Residue replacements in a nanobody designed against Rhizobium RepC

The target is the plasmid replication protein RepC from Rhizobium, possibly a single domain of it: MSPGVKPSKPDKPKVEPLKAFSIGVMLKACQQLADYGPGGAVGSWRDLMSAAVVVRSMLGISPSAYQDACEVMGPENAAVAVGCILERANLINSPGVYLRDLTRRAERDQFSLGPVIMALLRNNGGRLLQVV

The starting nanobody, numbered sequentially like the target, is: QVKLQQSGGGLVQPGGSLRLSCAASESISSNDIMGWYRQAPGNQRELVATIFRGDITYYADSVKGRFTISRDNAKNTVYLQMNNLEPGDTAVYYCNLQITTPSGLSFKYWGQGTQVTVSS

Folding the sequences together gives this model.
């Protein structure tokens, strides 16, 4: 007789991939990131990831911190995380340490970018990022 | 409103040097990102260099080793020292400042542009 073993693994809420947000929504949340894409624009997820590599260098985030983020949360999520950091760069004391902390939290299922994106959309939805 | 007033630039022969300056009309935090972009006719504006916290710099590959960005916090001024200039450096150079307020609002400011022409 097999003991009456219940499934011992509870269903964890899956962290939804950021692919559920369109690139246009991501750019509304991370408005500053677009300037650093190829040709000064971001029109695809590939462009967004390229922009994030430039931005991590601008913020002094080490290549190893960024690579770790990519391995843990995926390259699209890591790029968006860098974009979120850029939106608040002058308020974040150490962007590299901050990204490593996000990475550790993501590794333990204690972090999701969705709520951060929604918060940025609320703040930036009424904001004009105008060229004067 | 922050205004960015650029100076410097001009005509120079290949191999020459120029120093661009960009003064902000208000005090600028060391945590704000300042930088230089350039745009040649028929091309998109491209990032040249940035400075963050006075010592964290980024340079486009095309200018590494030849250009140096620096900042004088007391004068709220950012500089671009351009050495060993090449004809491909010919462009209008724009100073840029990115500020994020404590409430989380971000603003970008652009200088008026300074022409740099490298020609024999």
């Amino acid at each position: 007789m097999s003991p009456g073993v219940k499934p011992s693994k509870p269903d964890k809420p899956k962290v939804e991939p950021l692919k559920a947000f369109s690139i246009g929504v991501m750019l509304k949340a991370c408005q500053q990131l677009a300037d650093y894409g190829p040709g000064g624009a971001v029109g695809s997820w590939r462009d967004l990831m390229s922009a994030a590599v430039v931005v991590r260098s601008m913020l002094g985030i080490s290549p190893s911190a960024y690579q770790d983020a990519c391995e843990v949360m995926g390259p699209e999520n890591a790029a968006v995380a860098v974009g979120c950091i850029l939106e608040r760069a002058n308020l974040i004391n150490s962007p590299g340490v901050y990204l490593r902390d996000l990475t550790r939290r993501a590794e333990r299922d204690q972090f999701s970018l969705g709520p951060v994106i929604m918060a940025l959309l609320r703040n930036n939805g009424g904001r004009l990022l105008q060229v004067v | 409103q922050v205004k960015l007033q650029q100076s410097g630039g001009g005509l120079v022969q290949p191999g020459g040097s120029l120093r661009l300056s960009c003064a902000a009309s208000e005090s600028i935090s060391s945590n704000d990102i300042m930088g230089w972009y350039r745009q040649a006719p028929g091309n998109q504006r491209e990032l040249v260099a940035t400075i963050f916290r006075g010592d964290i710099t980024y340079y486009a590959d095309s200018v590494k080793g030849r250009f140096t960005i620096s900042r004088d916090n007391a004068k709220n001024t950012v500089y671009l020292q351009m050495n060993n200039l090449e004809p491909g450096d010919t462009a209008v150079y724009y100073c840029n400042l990115q500020i994020t307020t404590p409430s989380g609002l971000s603003f970008k400011y652009w200088g008026q542009g300074t022409q740099v022409t490298v020609s024999s």

All structures and outcomes here are computed predictions, not measurements.

Scoring arginine 53 to histidine, in the nanobody's CDR2, suggests poorer binding. Arg53 hydrogen bonds to the backbone of the target's Ile92 and Asn93 and rests against Asn93. Histidine is probably too short to reach that loop in the same way, and the variant has no reliable pose.

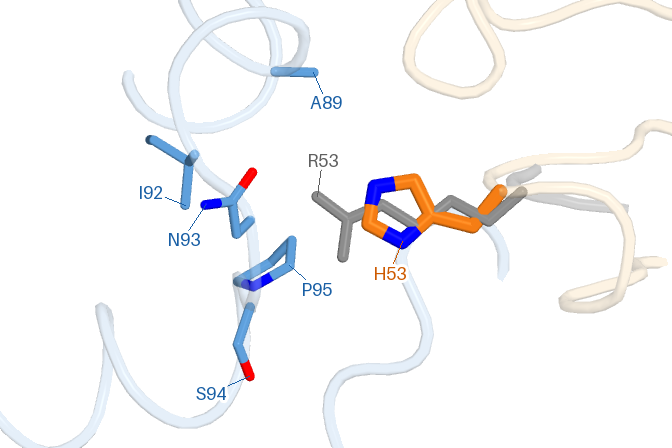
Arginine 53 to histidine near target Ile92 and Asn93, with the old side chain gray, the new one orange and target residues blue. Here and below, any dashes link polar atoms that lie close in one sampled model; the discussion ignores those that don't recur across predictions.

With arginine 53 to asparagine and isoleucine 56 to asparagine, both in CDR2, predicted binding worsens sharply. No dependable complex emerges. Ile56 only grazes the target from Ser57 to Gly60, so losing arginine's backbone hydrogen bonds is the likelier cause, though the two replacements cannot be separated.

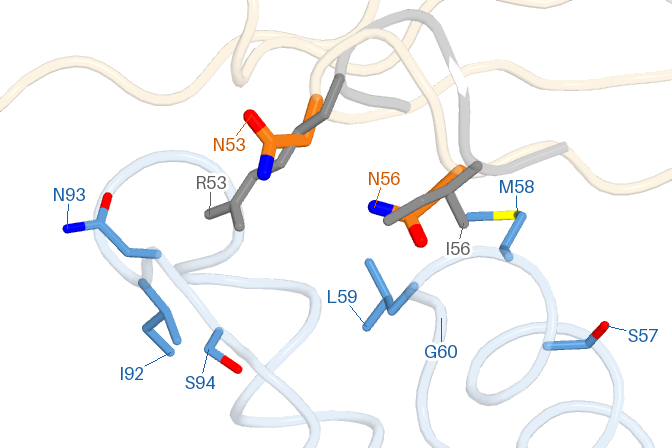
Arginine 53 and isoleucine 56 to asparagine, with target Ser57 to Gly60 and Ile92 to Ser94.

The asparagine 31 to threonine change in CDR1 seems to do little to predicted binding. Either small polar side chain lies against the target's Asn90. The neighboring Asp32 loses its hydrogen bond to Asn90 at no evident net cost. The starting design remains the parent sequence.

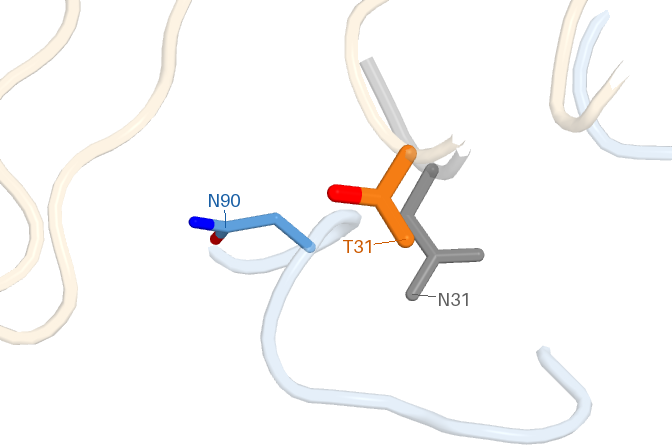
Asparagine 31 to threonine beside target Asn90.

Scoring asparagine 31 to leucine, threonine 50 to glutamate and threonine 100 to valine together suggests far poorer binding. The variant cannot be placed with confidence. In CDR3, Thr100 hydrogen bonds to the target's Asn90 and the Glu87 backbone, and valine keeps its shape but lacks its hydroxyl. Glutamate brings a charge to CDR2 where Thr50 meets the target's hydrophobic Met58. Either could be costly, as could changing Asn31's contact with Asn90.

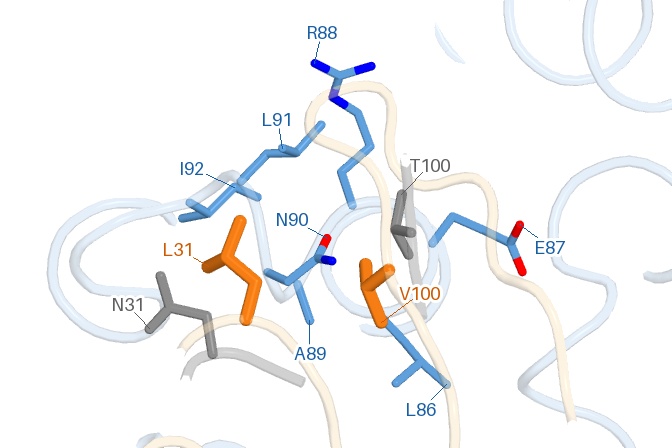
Threonine 100 to valine and asparagine 31 to leucine, laid onto the earlier pose, with target Leu86 to Ile92.

Binding with threonine 50 to aspartate and proline 102 to alanine is also predicted to fall steeply. Again the pose is unresolved. A carboxylate would be a poor partner for the target's Met58. Pro102 hardly reaches the target's Leu91, but its ring may help shape CDR3, so it could share the blame.

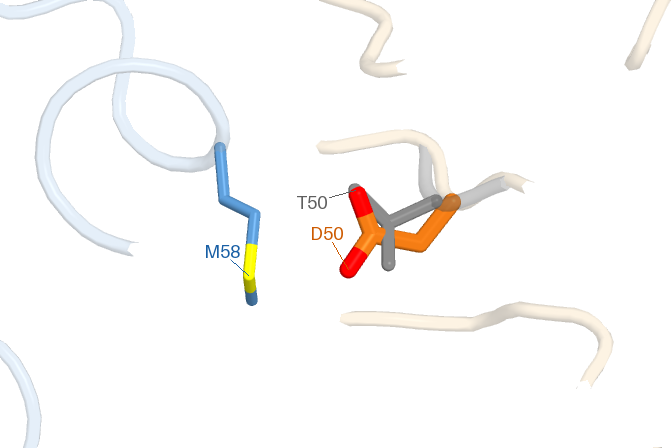
Threonine 50 to aspartate, laid onto the earlier pose, beside target Met58.

Combining aspartate 32 to phenylalanine, lysine 108 to arginine and tyrosine 109 to leucine seems to help predicted binding. In CDR1, Phe32 trades a hydrogen bond to the target's Asn90 for packing against it. In CDR3, Arg108 keeps lysine's salt bridge to the target's Asp35 but not its contact with Gln32, and position 109 has no lasting contact either way. The broad aromatic face may suit Asn90, although no replacement is isolated. This variant becomes the parent sequence.

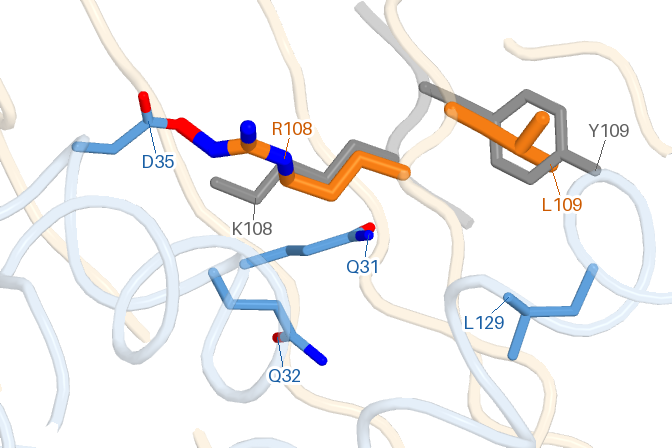
Lysine 108 to arginine and tyrosine 109 to leucine, with target Gln31, Gln32, Asp35 and Leu129.

Scoring arginine 53 to tyrosine, serine 103 to proline and leucine 105 to isoleucine suggests much poorer binding. No convincing pose is found. Arginine's hydrogen bonding group is gone again, and proline, which has no backbone NH, might disturb the backbone hydrogen bond from Ser103 in CDR3 to the target's Asn123. Leu105 only brushes the target's Asn123 and Arg127.

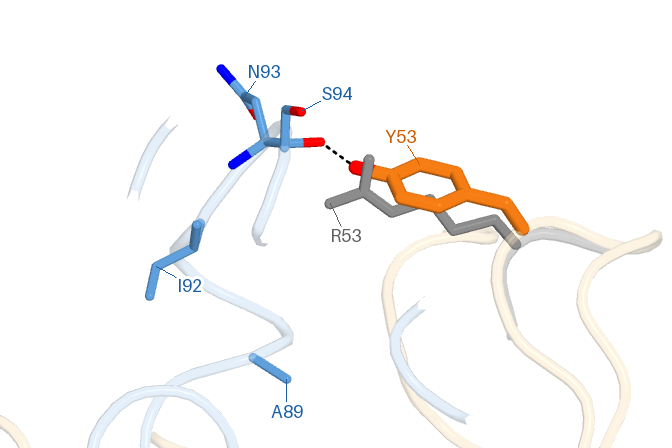
Arginine 53 to tyrosine, with target Ala89 and Ile92 to Ser94.

Predicted binding with phenylalanine 32 to tryptophan, threonine 50 to proline and serine 103 to asparagine roughly holds. Trp32 still covers the target's Asn90, while Asn103 loses the link to Asn123. Pro50 touches the target's Tyr36 as well as Met58, and the nanobody's Phe52 takes over from its Tyr58 in contacting Met58. A compact, uncharged residue appears acceptable at 50, though gains and losses may cancel. The parent sequence is kept.

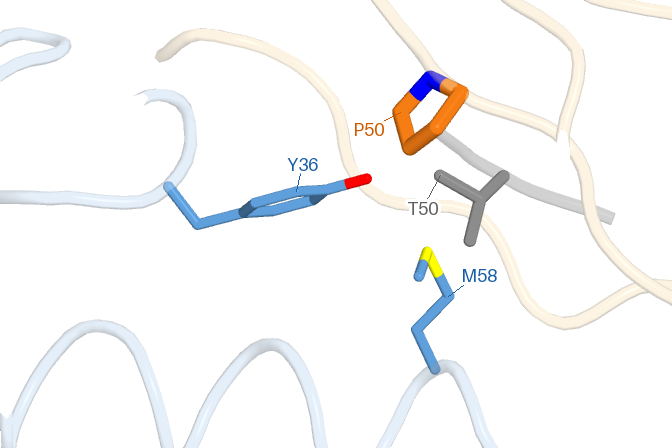
Threonine 50 to proline, with target Tyr36 and Met58.

Changing tyrosine 58 to leucine and isoleucine 99 to valine seems to hurt predicted binding. The nanobody's Tyr58, in CDR2, lies across the target's Val54, Ser57 and Met58. Leucine keeps Val54 and Met58 and swaps Ser57 for Tyr36, but may cover this helical surface less well than a flat ring. Position 99 in CDR3 stays at the fringe of the target's Asn90, although an effect on loop shape is possible.

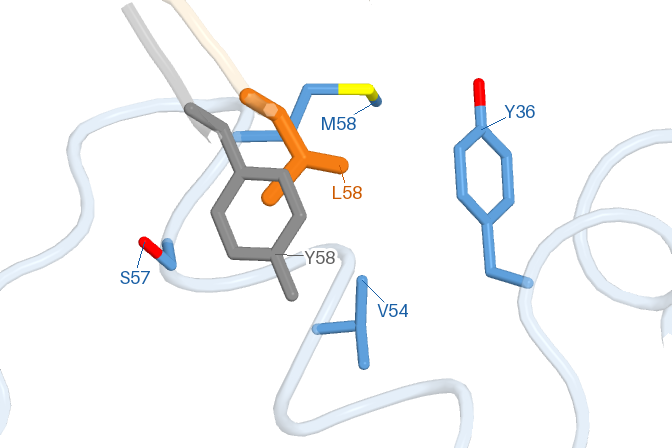
Tyrosine 58 to leucine, with target Tyr36, Val54, Ser57 and Met58.

Scoring isoleucine 33 to threonine in CDR1 with glutamine 98 to asparagine in CDR3 suggests better binding. Ile33 skims the target's Met58, Leu59, Leu86 and Ala89, whereas Thr33 skims Gln32 and Ala89. Asn98 keeps the contact with Gln32. The pose also shifts: Thr50 gains a hydrogen bond to the target's Tyr36, Phe52 moves from Leu59 to Met58, and Arg53 exchanges its packing and backbone bond at Asn93 for a bond to the Ala89 backbone. The two smaller side chains may let the nanobody settle more closely. Both pass into the parent sequence.

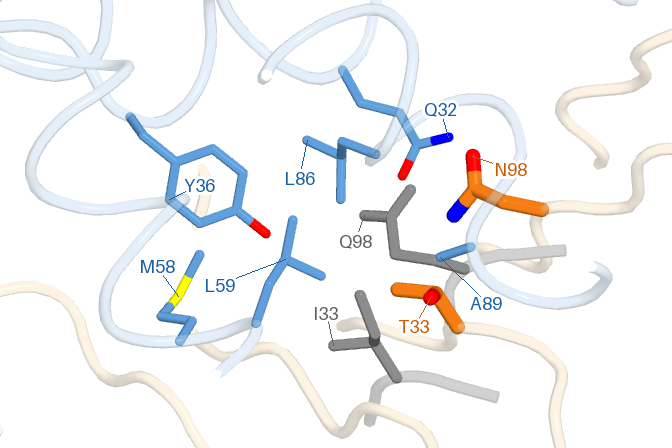
Isoleucine 33 to threonine and glutamine 98 to asparagine, with target Gln32, Tyr36, Met58, Leu59, Leu86 and Ala89.

Binding with isoleucine 56 to histidine is predicted to improve. Isoleucine makes only glancing contact with the target's Met58, while the histidine ring sits against both Met58 and Leu59, which plausibly explains the gain. Nearby, Arg53 regains its hydrogen bond to the target's Asn93 backbone and gives up those to the Asn90 backbone and Asn93 side chain. His56 joins the parent sequence.

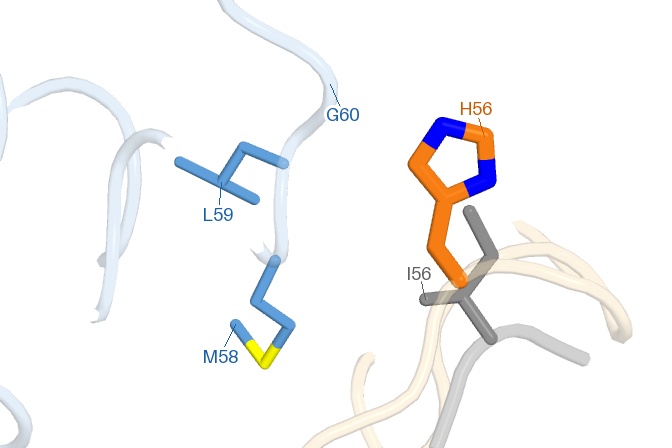
Isoleucine 56 to histidine, with target Met58, Leu59 and Gly60.

The pairing of tyrosine 58 to isoleucine and leucine 109 to alanine seems to hurt predicted binding badly. The nanobody's Tyr58 now spans the target's Tyr36, Val54 and Met58, and isoleucine retains only Met58. Framework Leu47 also loses contact with the target's Asp35. Position 109 stays clear of the target, so the reduced coverage at 58 is the more visible explanation, though an indirect effect of alanine cannot be excluded.

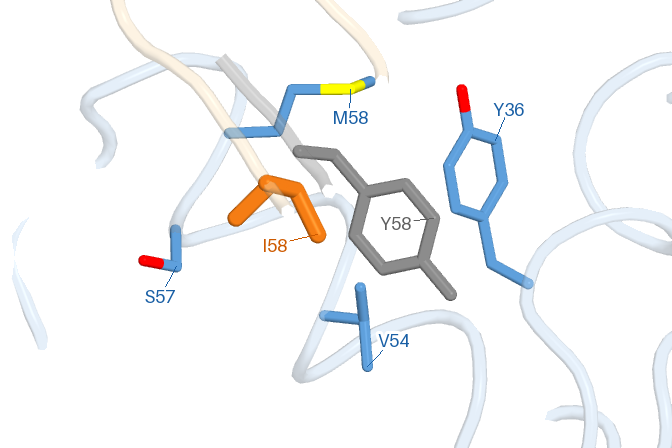
Tyrosine 58 to isoleucine, with target Tyr36, Val54, Ser57 and Met58.

Scoring threonine 50 to methionine with threonine 100 to arginine suggests far poorer binding. The complex can no longer be modelled reliably. Thr50 hydrogen bonds to the target's Tyr36 beside Met58. Thr100 fits against the target's Arg88 and Leu91, bonding to the Glu87 backbone and, through its own backbone, to Asn90. Both replacements remove a hydroxyl and add length where room is probably scarce, and arginine brings a like charge near Arg88.

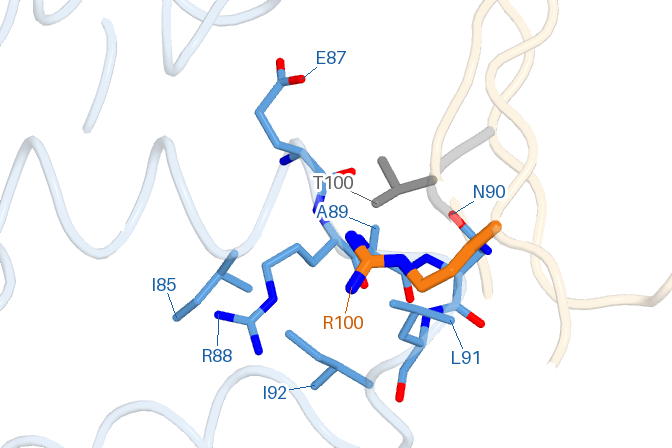
Threonine 100 to arginine, laid onto the earlier pose, with target Ile85 and Glu87 to Ile92.

With phenylalanine 52 to lysine, in CDR2, predicted binding drops sharply. Phe52 nestles against the target's Leu59 and Pro95. Lysine offers a flexible, charged chain to this nonpolar patch, a likely reason why the variant finds no trustworthy pose.

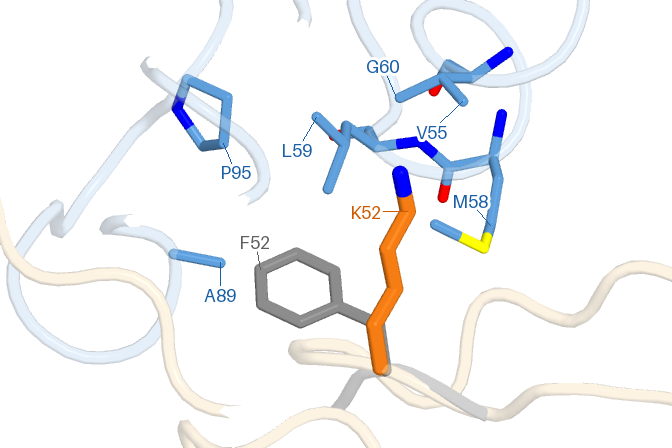
Phenylalanine 52 to lysine, laid onto the earlier pose, with target Val55, Met58, Leu59, Gly60, Ala89 and Pro95.

Changing phenylalanine 32, phenylalanine 107 and leucine 109 all to tyrosine seems to leave predicted binding about the same. Tyr32 meets the target's Asn90 as phenylalanine does, and neither CDR3 position makes steady contact before or after. The parent sequence stands.

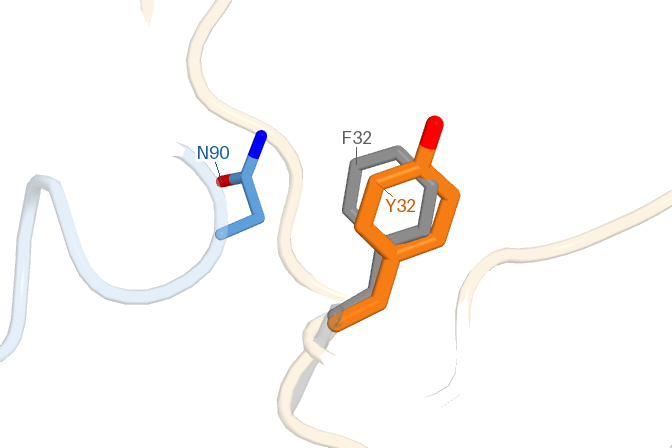
Phenylalanine 32 to tyrosine beside target Asn90.

The best design is therefore the His56 variant, which also carries Phe32, Thr33, Asn98, Arg108 and Leu109. It has a confidently modelled interface and is predicted to bind far better than the starting nanobody: QVKLQQSGGGLVQPGGSLRLSCAASESISSNFTMGWYRQAPGNQRELVATIFRGDHTYYADSVKGRFTISRDNAKNTVYLQMNNLEPGDTAVYYCNLNITTPSGLSFRLWGQGTQVTVSS

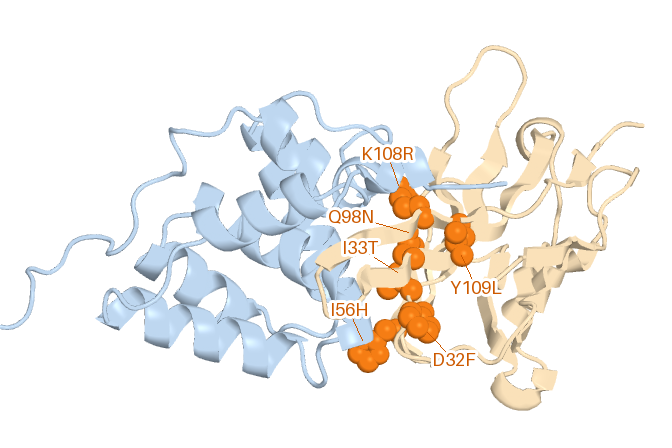
The final complex, with the target pale blue, the nanobody pale orange and side chains that differ from the start as orange spheres.

Against RepC, the predictions favor rings over the largely nonpolar surface of target Tyr36, Val54, Met58, Leu59 and Pro95, supplied by the nanobody's Phe52, His56 and Tyr58. They favor arginine at 53 to reach the target's Ile92 and Asn93 backbone, and a compact residue at 50. With less direct evidence, they support keeping Thr100 against the target's Glu87 to Leu91, and any of three aromatic residues at 32 against Asn90.

In the final model, the nanobody's small polar Thr33 and Asn98 meet the target's Gln32, the former now through a hydrogen bond. The target's Asp35 takes a hydrogen bond from framework Tyr37 and a salt bridge from Arg108, although that arginine also lies near the target's like-charged Arg127.

The predictions argue most directly against lysine at 52 and against giving up Arg53. Acidic or long side chains at 50, aliphatic ones at 58, and valine or arginine at 100 also look best avoided, though each is tested only alongside other replacements.